The target is a GAF domain-containing protein from Chloroflexota.

Target sequence: MNPTELPPTVQKALGEEAAHDLVSWLDARLSSATPISAFTARQKANVFVLENISNLLLAATPELQEVGNRPVWHVPIDLTLPKKGRVGRIGTIAIDATYGEVHYDDKLVDEMTAVTERLMHEAITS

Starting minibinder sequence: SKPKKIMKNLYKLVDALIKELEELQKEDKSYNDNIERLKSNLKKLKEIVKDPKYIPYAPEILDEILSIVDEIEAIKKLIKKKKQ

Modelled complex:
Amino acid sequence: MNPTELPPTVQKALGEEAAHDLVSWLDARLSSATPISAFTARQKANVFVLENISNLLLAATPELQEVGNRPVWHVPIDLTLPKKGRVGRIGTIAIDATYGEVHYDDKLVDEMTAVTERLMHEAITS
Amino acid sequence: SKPKKIMKNLYKLVDALIKELEELQKEDKSYNDNIERLKSNLKKLKEIVKDPKYIPYAPEILDEILSIVDEIEAIKKLIKKKKQ
């Protein structure tokens, strides 16, 4: 059985044996089906918007909701600009609370990108 | 014990991540706000992993640290793209 591969950053920081021990703890967590924390959900949203949309977007406080008997984190996303701070709300991202999967499609990314660009244009030209 | 050893490894990891973020910030200022937020979060986690009352939460704390690692890796990839 192949364990989950570790990020190189973790292996570099700890060495292989210590990193392997941490993977065992992560696997135990995932096997318990315990919901991921609000912090983890918020961070997963931050990574998603950074990779797909903009580094100016920031996840706000998640809200845990039940959707079809499954826990789901709803994570609001705000546009922030240097010196101006929070400009407005772009939308929300749904994340499966058990496994941490971000629920998205290209339509969502396109819509959030368009709202981001509109709000940036309004903030800059005002 | 094993839980105490894991918390010590988490502390070591958090400390190394803070140092890596400081170096990354010197390399490219475009992600300064992202990096400062991540450093702030890591400093709070550093204090948590020192406190024995949080030992039962080690798997959740690891999840949280790894989610920060994912953002660090994303920033590193984006910086590399700009240089190509």

Every structure and every change in binding described here comes from computation, not measurement.

## Asp70Leu

Q: The binder's Asp70, in helix 3, only grazes the target's Val47. Is the Asp70Leu variant worth pursuing for predicted binding?

A: No, it is predicted to bind far worse, with no reliable placement on the target. Leucine might seem a natural partner for valine, and the old contact does not explain the loss. The starting design remains the running best.

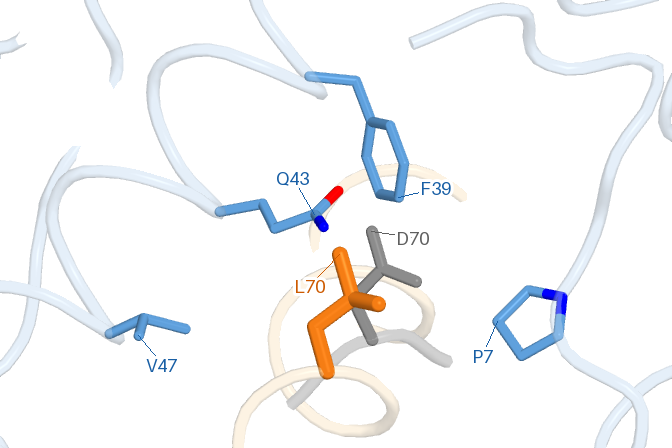
Asp70Leu near the target's Pro7, Phe39, Gln43 and Val47, with the old side chain gray, the new one orange and target residues blue. Each close-up shows one of several predicted models, with close polar atoms joined by dashes; the text goes by what most predictions agree on, which may be fewer bonds.

## Ala74Asn

Q: The binder's Ala74, in helix 3, rests against the target's Glu51. What does Ala74Asn do to modelled binding?

A: It impairs it severely, leaving the bound position uncertain. A larger, polar side chain may not fit where a methyl group sits.

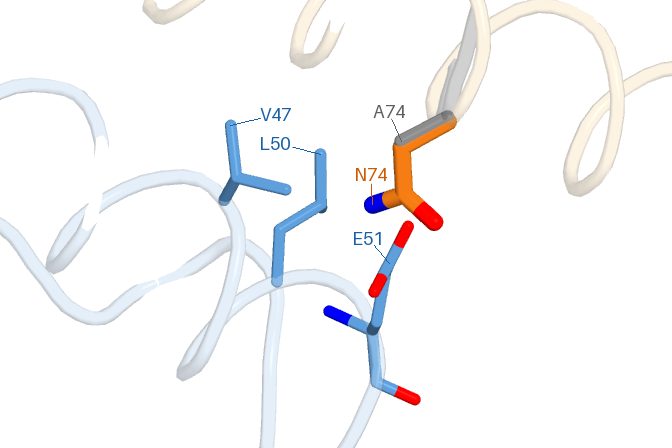
Ala74Asn, overlaid on the earlier pose, with the target's Val47, Leu50 and Glu51.

## Pro59Gly

Q: Early in helix 3, the binder's Pro59 lies against the target's Trp25 and Arg29. Is the Pro59Gly variant predicted to bind less well than the running best?

A: Yes, less well. Glycine makes a backbone hydrogen bond to Arg29 but gives up the ring's packing, and the binder's Glu60 and Ile68 lose contact with the target's Ser37 and Gln43, respectively. Proline probably supplies both nonpolar surface and rigidity.

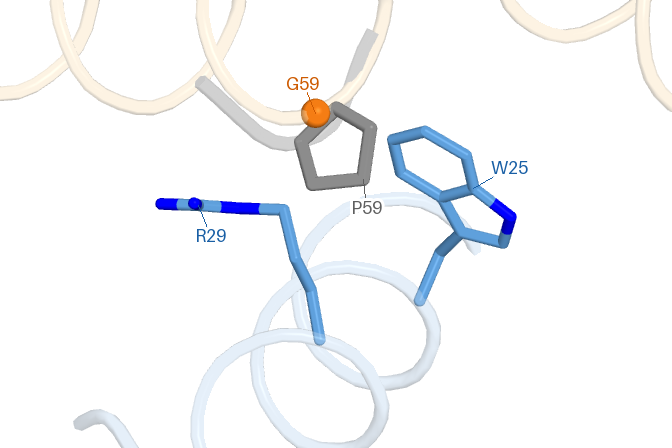
Pro59Gly beside the target's Trp25 and Arg29.

## Leu78Phe

Q: The binder's Leu78, late in helix 3, meets the target's Leu50. Is Leu78Phe harmful or helpful?

A: Very harmful, apparently: no convincing complex is predicted. Both side chains are hydrophobic, so the aromatic ring's size or shape is the likely problem.

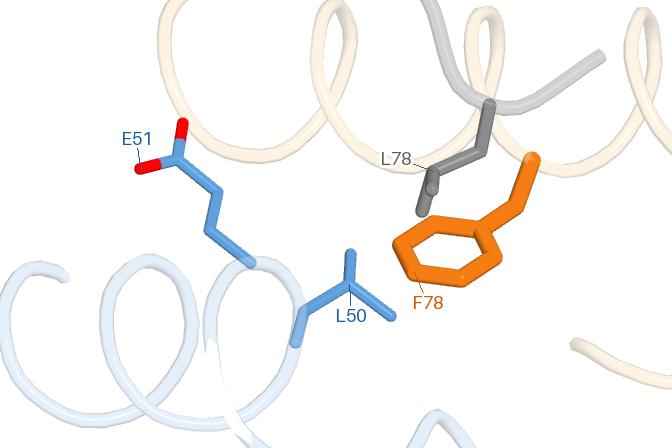
Leu78Phe with the target's Leu50 and Glu51.

## Leu38Phe

Q: In helix 2, the binder's Leu38 brushes the target's Gln43. Does Leu38Phe merit pursuing for predicted binding?

A: No, computed binding is much worse, and the binder's placement is doubtful. So faint a contact explains little, though the ring might disturb the packing between the binder's own helices.

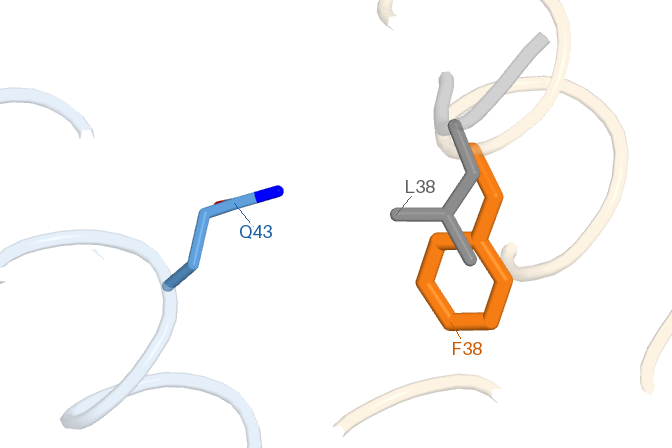
Leu38Phe near the target's Gln43.

## Asn9Ser

Q: The binder's Asn9, in helix 1, lightly touches the target's Leu14 and Ala18. How does Asn9Ser affect predicted binding?

A: It impairs it. Serine still skims Leu14 but no longer reaches Ala18, suggesting that side-chain length matters here.

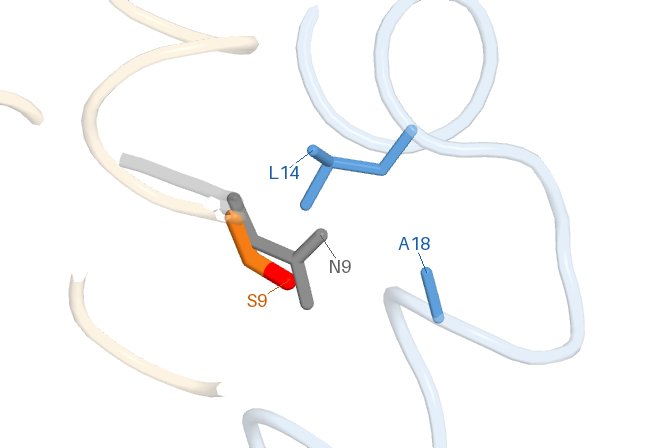
Asn9Ser with the target's Leu14 and Ala18.

## Asp63Gly

Q: The binder's Asp63, in helix 3, leans on the target's Arg29 and forms a salt bridge with it. Is Asp63Gly expected to bind less well than the running best?

A: Yes, far less well, and no dependable pose emerges. Glycine removes the polar side chain and tends to loosen helices, either of which could contribute.

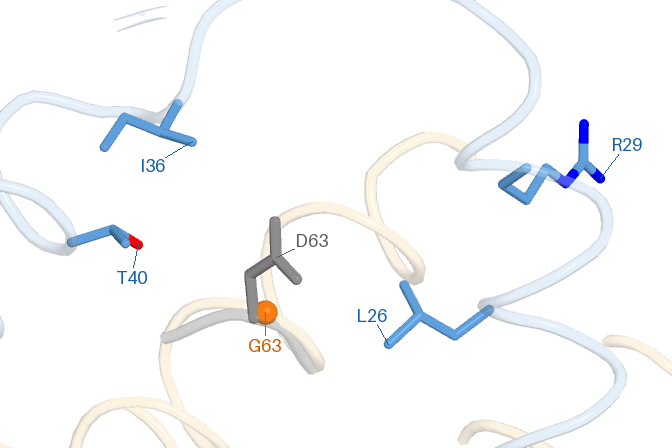
Asp63Gly among the target's Leu26, Arg29, Ile36 and Thr40.

## Ala16Thr

Q: In helix 1, the binder's Ala16 sits against the target's Ala13. Does Ala16Thr harm or help?

A: Neither, apparently: predicted binding is about the same. Threonine keeps the contact, and the binder's Val69 gains one with the target's Val10. There seems to be room for a slightly larger residue, but no reward, so Ala16 stays.

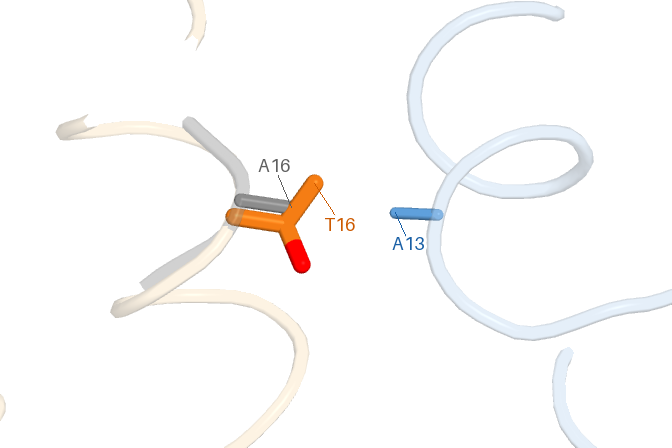
Ala16Thr opposite the target's Ala13.

## Asp63Ile

Q: Is it worth pursuing Asp63Ile, another replacement of the binder aspartate that pairs with the target's Arg29?

A: No, it is predicted to bind far worse. Isoleucine packs against the target's Leu26, and binder residues further along helix 3 gain contacts with the target's Thr9 and Val10. However, the salt bridge disappears, the binder's Pro59 leaves Arg29, and its Glu60 leaves the target's Ser37. Together with the glycine result, this suggests that position 63 needs a polar side chain.

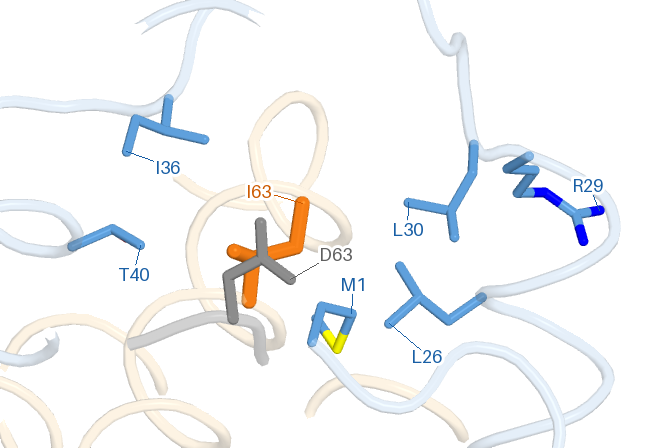
Asp63Ile with nearby target residues, including Leu26, Arg29, Ile36 and Thr40.

## Glu71Leu

Q: The binder's Glu71, in helix 3, hydrogen-bonds to the target's Gln43 and packs against its Val47. What does Glu71Leu do to computed binding?

A: It impairs it greatly. Leucine touches Val47 and the target's Asn46 but cannot make the hydrogen bond. The binder's Arg37 and Ile68 also lose Gln43, its Glu60 loses the target's Ser37, and Arg37 ends up near the target's like-charged Arg42. Glu71 probably holds together a network around Gln43.

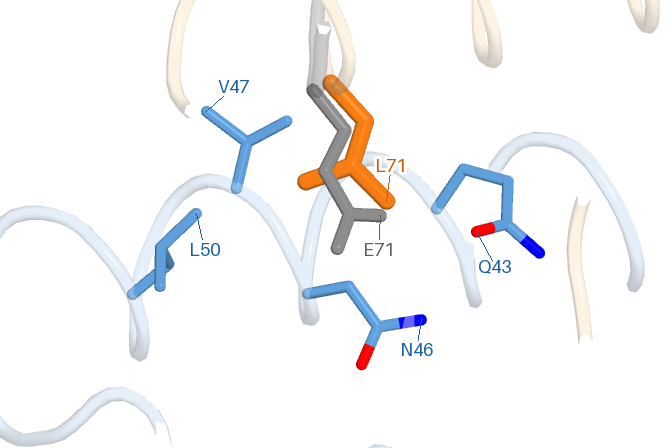
Glu71Leu with the target's Gln43, Asn46, Val47 and Leu50.

## Glu71Thr

Q: Glu71Thr puts a hydroxyl-bearing residue in place of that same binder glutamate, the partner of the target's Gln43 and Val47. Is it predicted to bind less well than the running best?

A: Yes, much less well, with no trustworthy arrangement of the two chains. Polarity alone seems insufficient: threonine, like leucine, lacks glutamate's reach and charge.

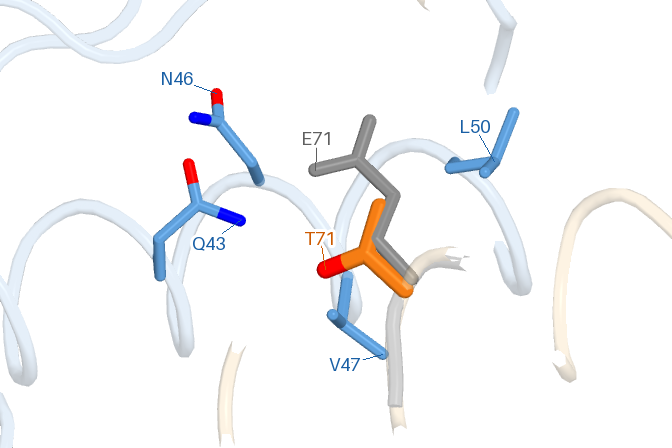
Glu71Thr, superimposed on the earlier pose, with the target's Gln43, Asn46, Val47 and Leu50.

## Asn9Gln

Q: Back in helix 1, the binder's Asn9 makes only glancing contact with the target's Leu14 and Ala18. Is Asn9Gln harmful or helpful?

A: Helpful, apparently: predicted binding improves. Glutamine settles against Ala18, probably because its extra methylene spans a gap that asparagine and serine leave open. This variant becomes the running best.

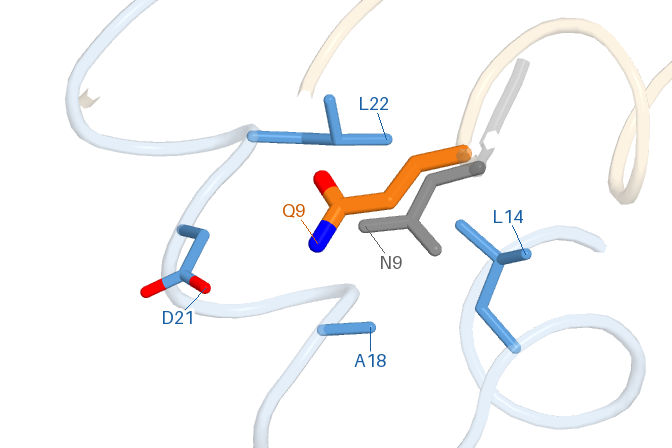
Asn9Gln near the target's Leu14, Ala18, Asp21 and Leu22.

## Ser67Leu

Q: The binder's Ser67, in helix 3, nestles against the target's Thr40 and Gln43. Is Ser67Leu worth pursuing for modelled binding?

A: No, it is expected to bind far worse, and the binder finds no clear position. This close, polar spot probably has no room for a bulky hydrophobic group.

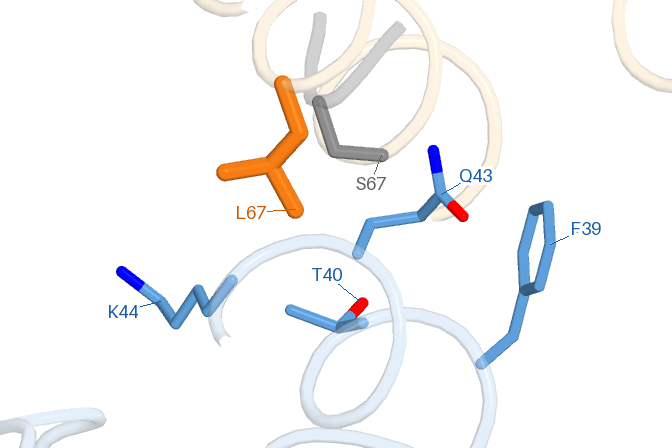
Ser67Leu among the target's Phe39, Thr40, Gln43 and Lys44.

## Leu45His

Q: The binder's Leu45, in helix 2, has no consistent contact with the target. How does Leu45His change predicted binding?

A: It enhances it. Histidine packs against the target's Phe39, plausibly a favorable meeting of aromatic rings. Elsewhere, the binder's Lys2 gains the target's Trp25, and its Leu66 loses the target's Leu26. The binder's Asp63 trades its salt bridge for a hydrogen bond to the target's Thr40, so that bridge seems dispensable when another polar contact replaces it. The running best now carries Asn9Gln and Leu45His.

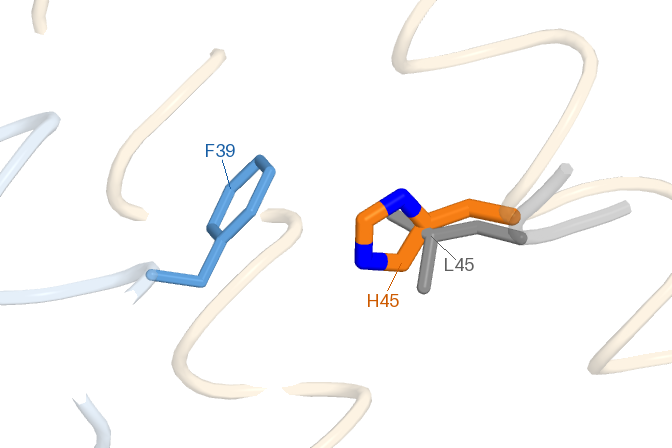
Leu45His beside the target's Phe39.

## Ser30Val

Q: The binder's Ser30, in a loop, hydrogen-bonds through its backbone to the target's Asn55. Is Ser30Val predicted to bind less well than the running best?

A: No, about as well. The bond survives, presumably because it needs no particular side chain, and the binder's Leu66 regains the target's Leu26. The replacement is not kept.

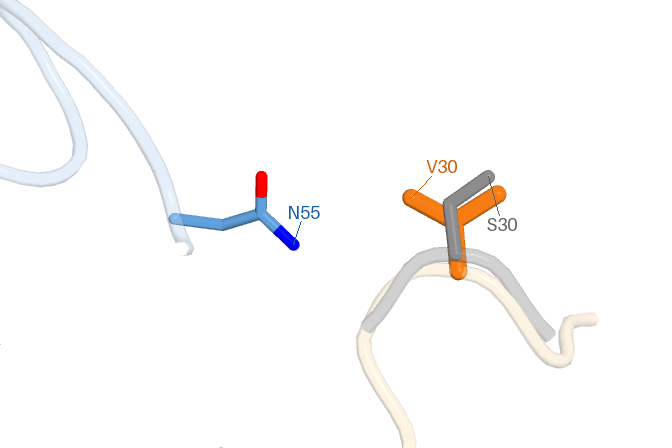
Ser30Val with the target's Asn55.

## Ile6Leu

Q: In helix 1, the binder's Ile6 contacts the target's Leu22 and Trp25. Is Ile6Leu harmful or helpful?

A: Neither, apparently: computed binding hardly moves. Leucine keeps only Trp25, which gains the binder's Pro3 and loses its Ala58. The binder's Gln9 hydrogen-bonds to the target's Asp21, and its Asp63 switches from the target's Thr40 back to Arg29. These shifts may cancel out, and Ile6 stays.

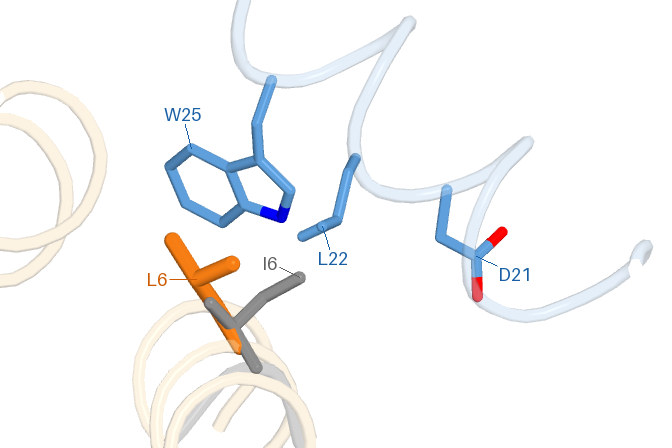
Ile6Leu near the target's Asp21, Leu22 and Trp25.

## Arg37Lys

Q: The binder's Arg37, in helix 2, hydrogen-bonds to the target's Gln43 and lies against its Leu58. Is Arg37Lys worth pursuing for predicted binding?

A: No, modelled binding is far worse. Lysine loses both contacts and sits near the target's positively charged Arg42, while the binder's Glu60 and Ile68 part from the target's Ser37 and Gln43, respectively. Arginine's reach and flat guanidinium group probably matter more than charge alone.

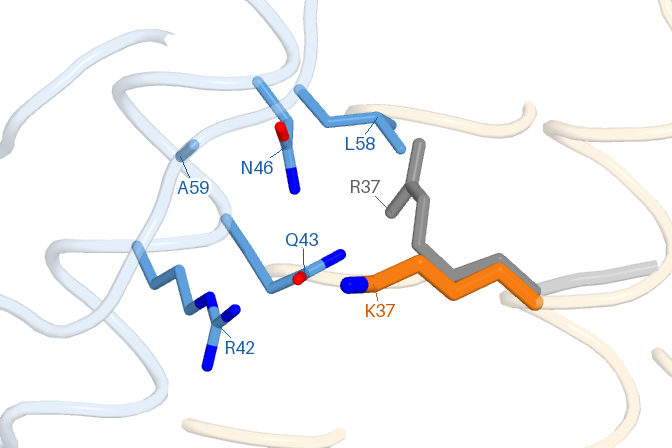
Arg37Lys with the target's Arg42, Gln43, Asn46, Leu58 and Ala59.

## What the target wants from a binder

The best design overall combines Asn9Gln and Leu45His, and is predicted to bind far better than the start, with a confidently modelled interface.

Final sequence: SKPKKIMKQLYKLVDALIKELEELQKEDKSYNDNIERLKSNLKKHKEIVKDPKYIPYAPEILDEILSIVDEIEAIKKLIKKKKQ

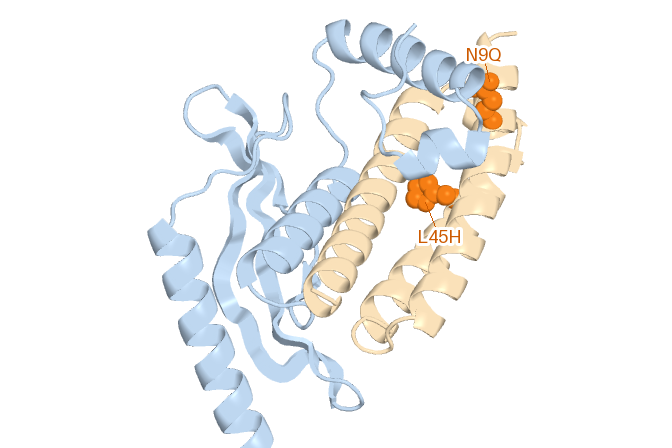
The final complex, with the target pale blue, the binder pale orange and the side chains that differ from the start as orange spheres.

The predictions favor hydrophobic coverage of the target's Val10, Leu14, Leu22, Trp25 and Leu26, supplied by the binder's Ile6, Leu10, Leu13, Pro59, Leu62 and Val69. At the target's Leu50, they prefer leucine to phenylalanine at binder position 78.

Around the target's Gln43, they favor long hydrogen-bonding side chains, the binder's Arg37 and Glu71, with a small Ser67 alongside. Binder position 74 also appears to need a small residue, and position 63 an aspartate able to engage the target's Arg29 or Thr40.

The gains come from weakly engaged positions: histidine at binder position 45 reaches the target's Phe39, and glutamine suits position 9, although its contact with the target's Ala18 is not a steady feature of the final model. Binder positions 6, 16 and 30 tolerate the replacements tried.

The predictions argue against glycine at binder positions 59 and 63, added bulk at 38, 67, 74 and 78, and hydrophobic replacements for the acids at 63, 70 and 71. They also disfavor shorter side chains at 9, 37 and 71, and bringing a positive charge close to the target's Arg42.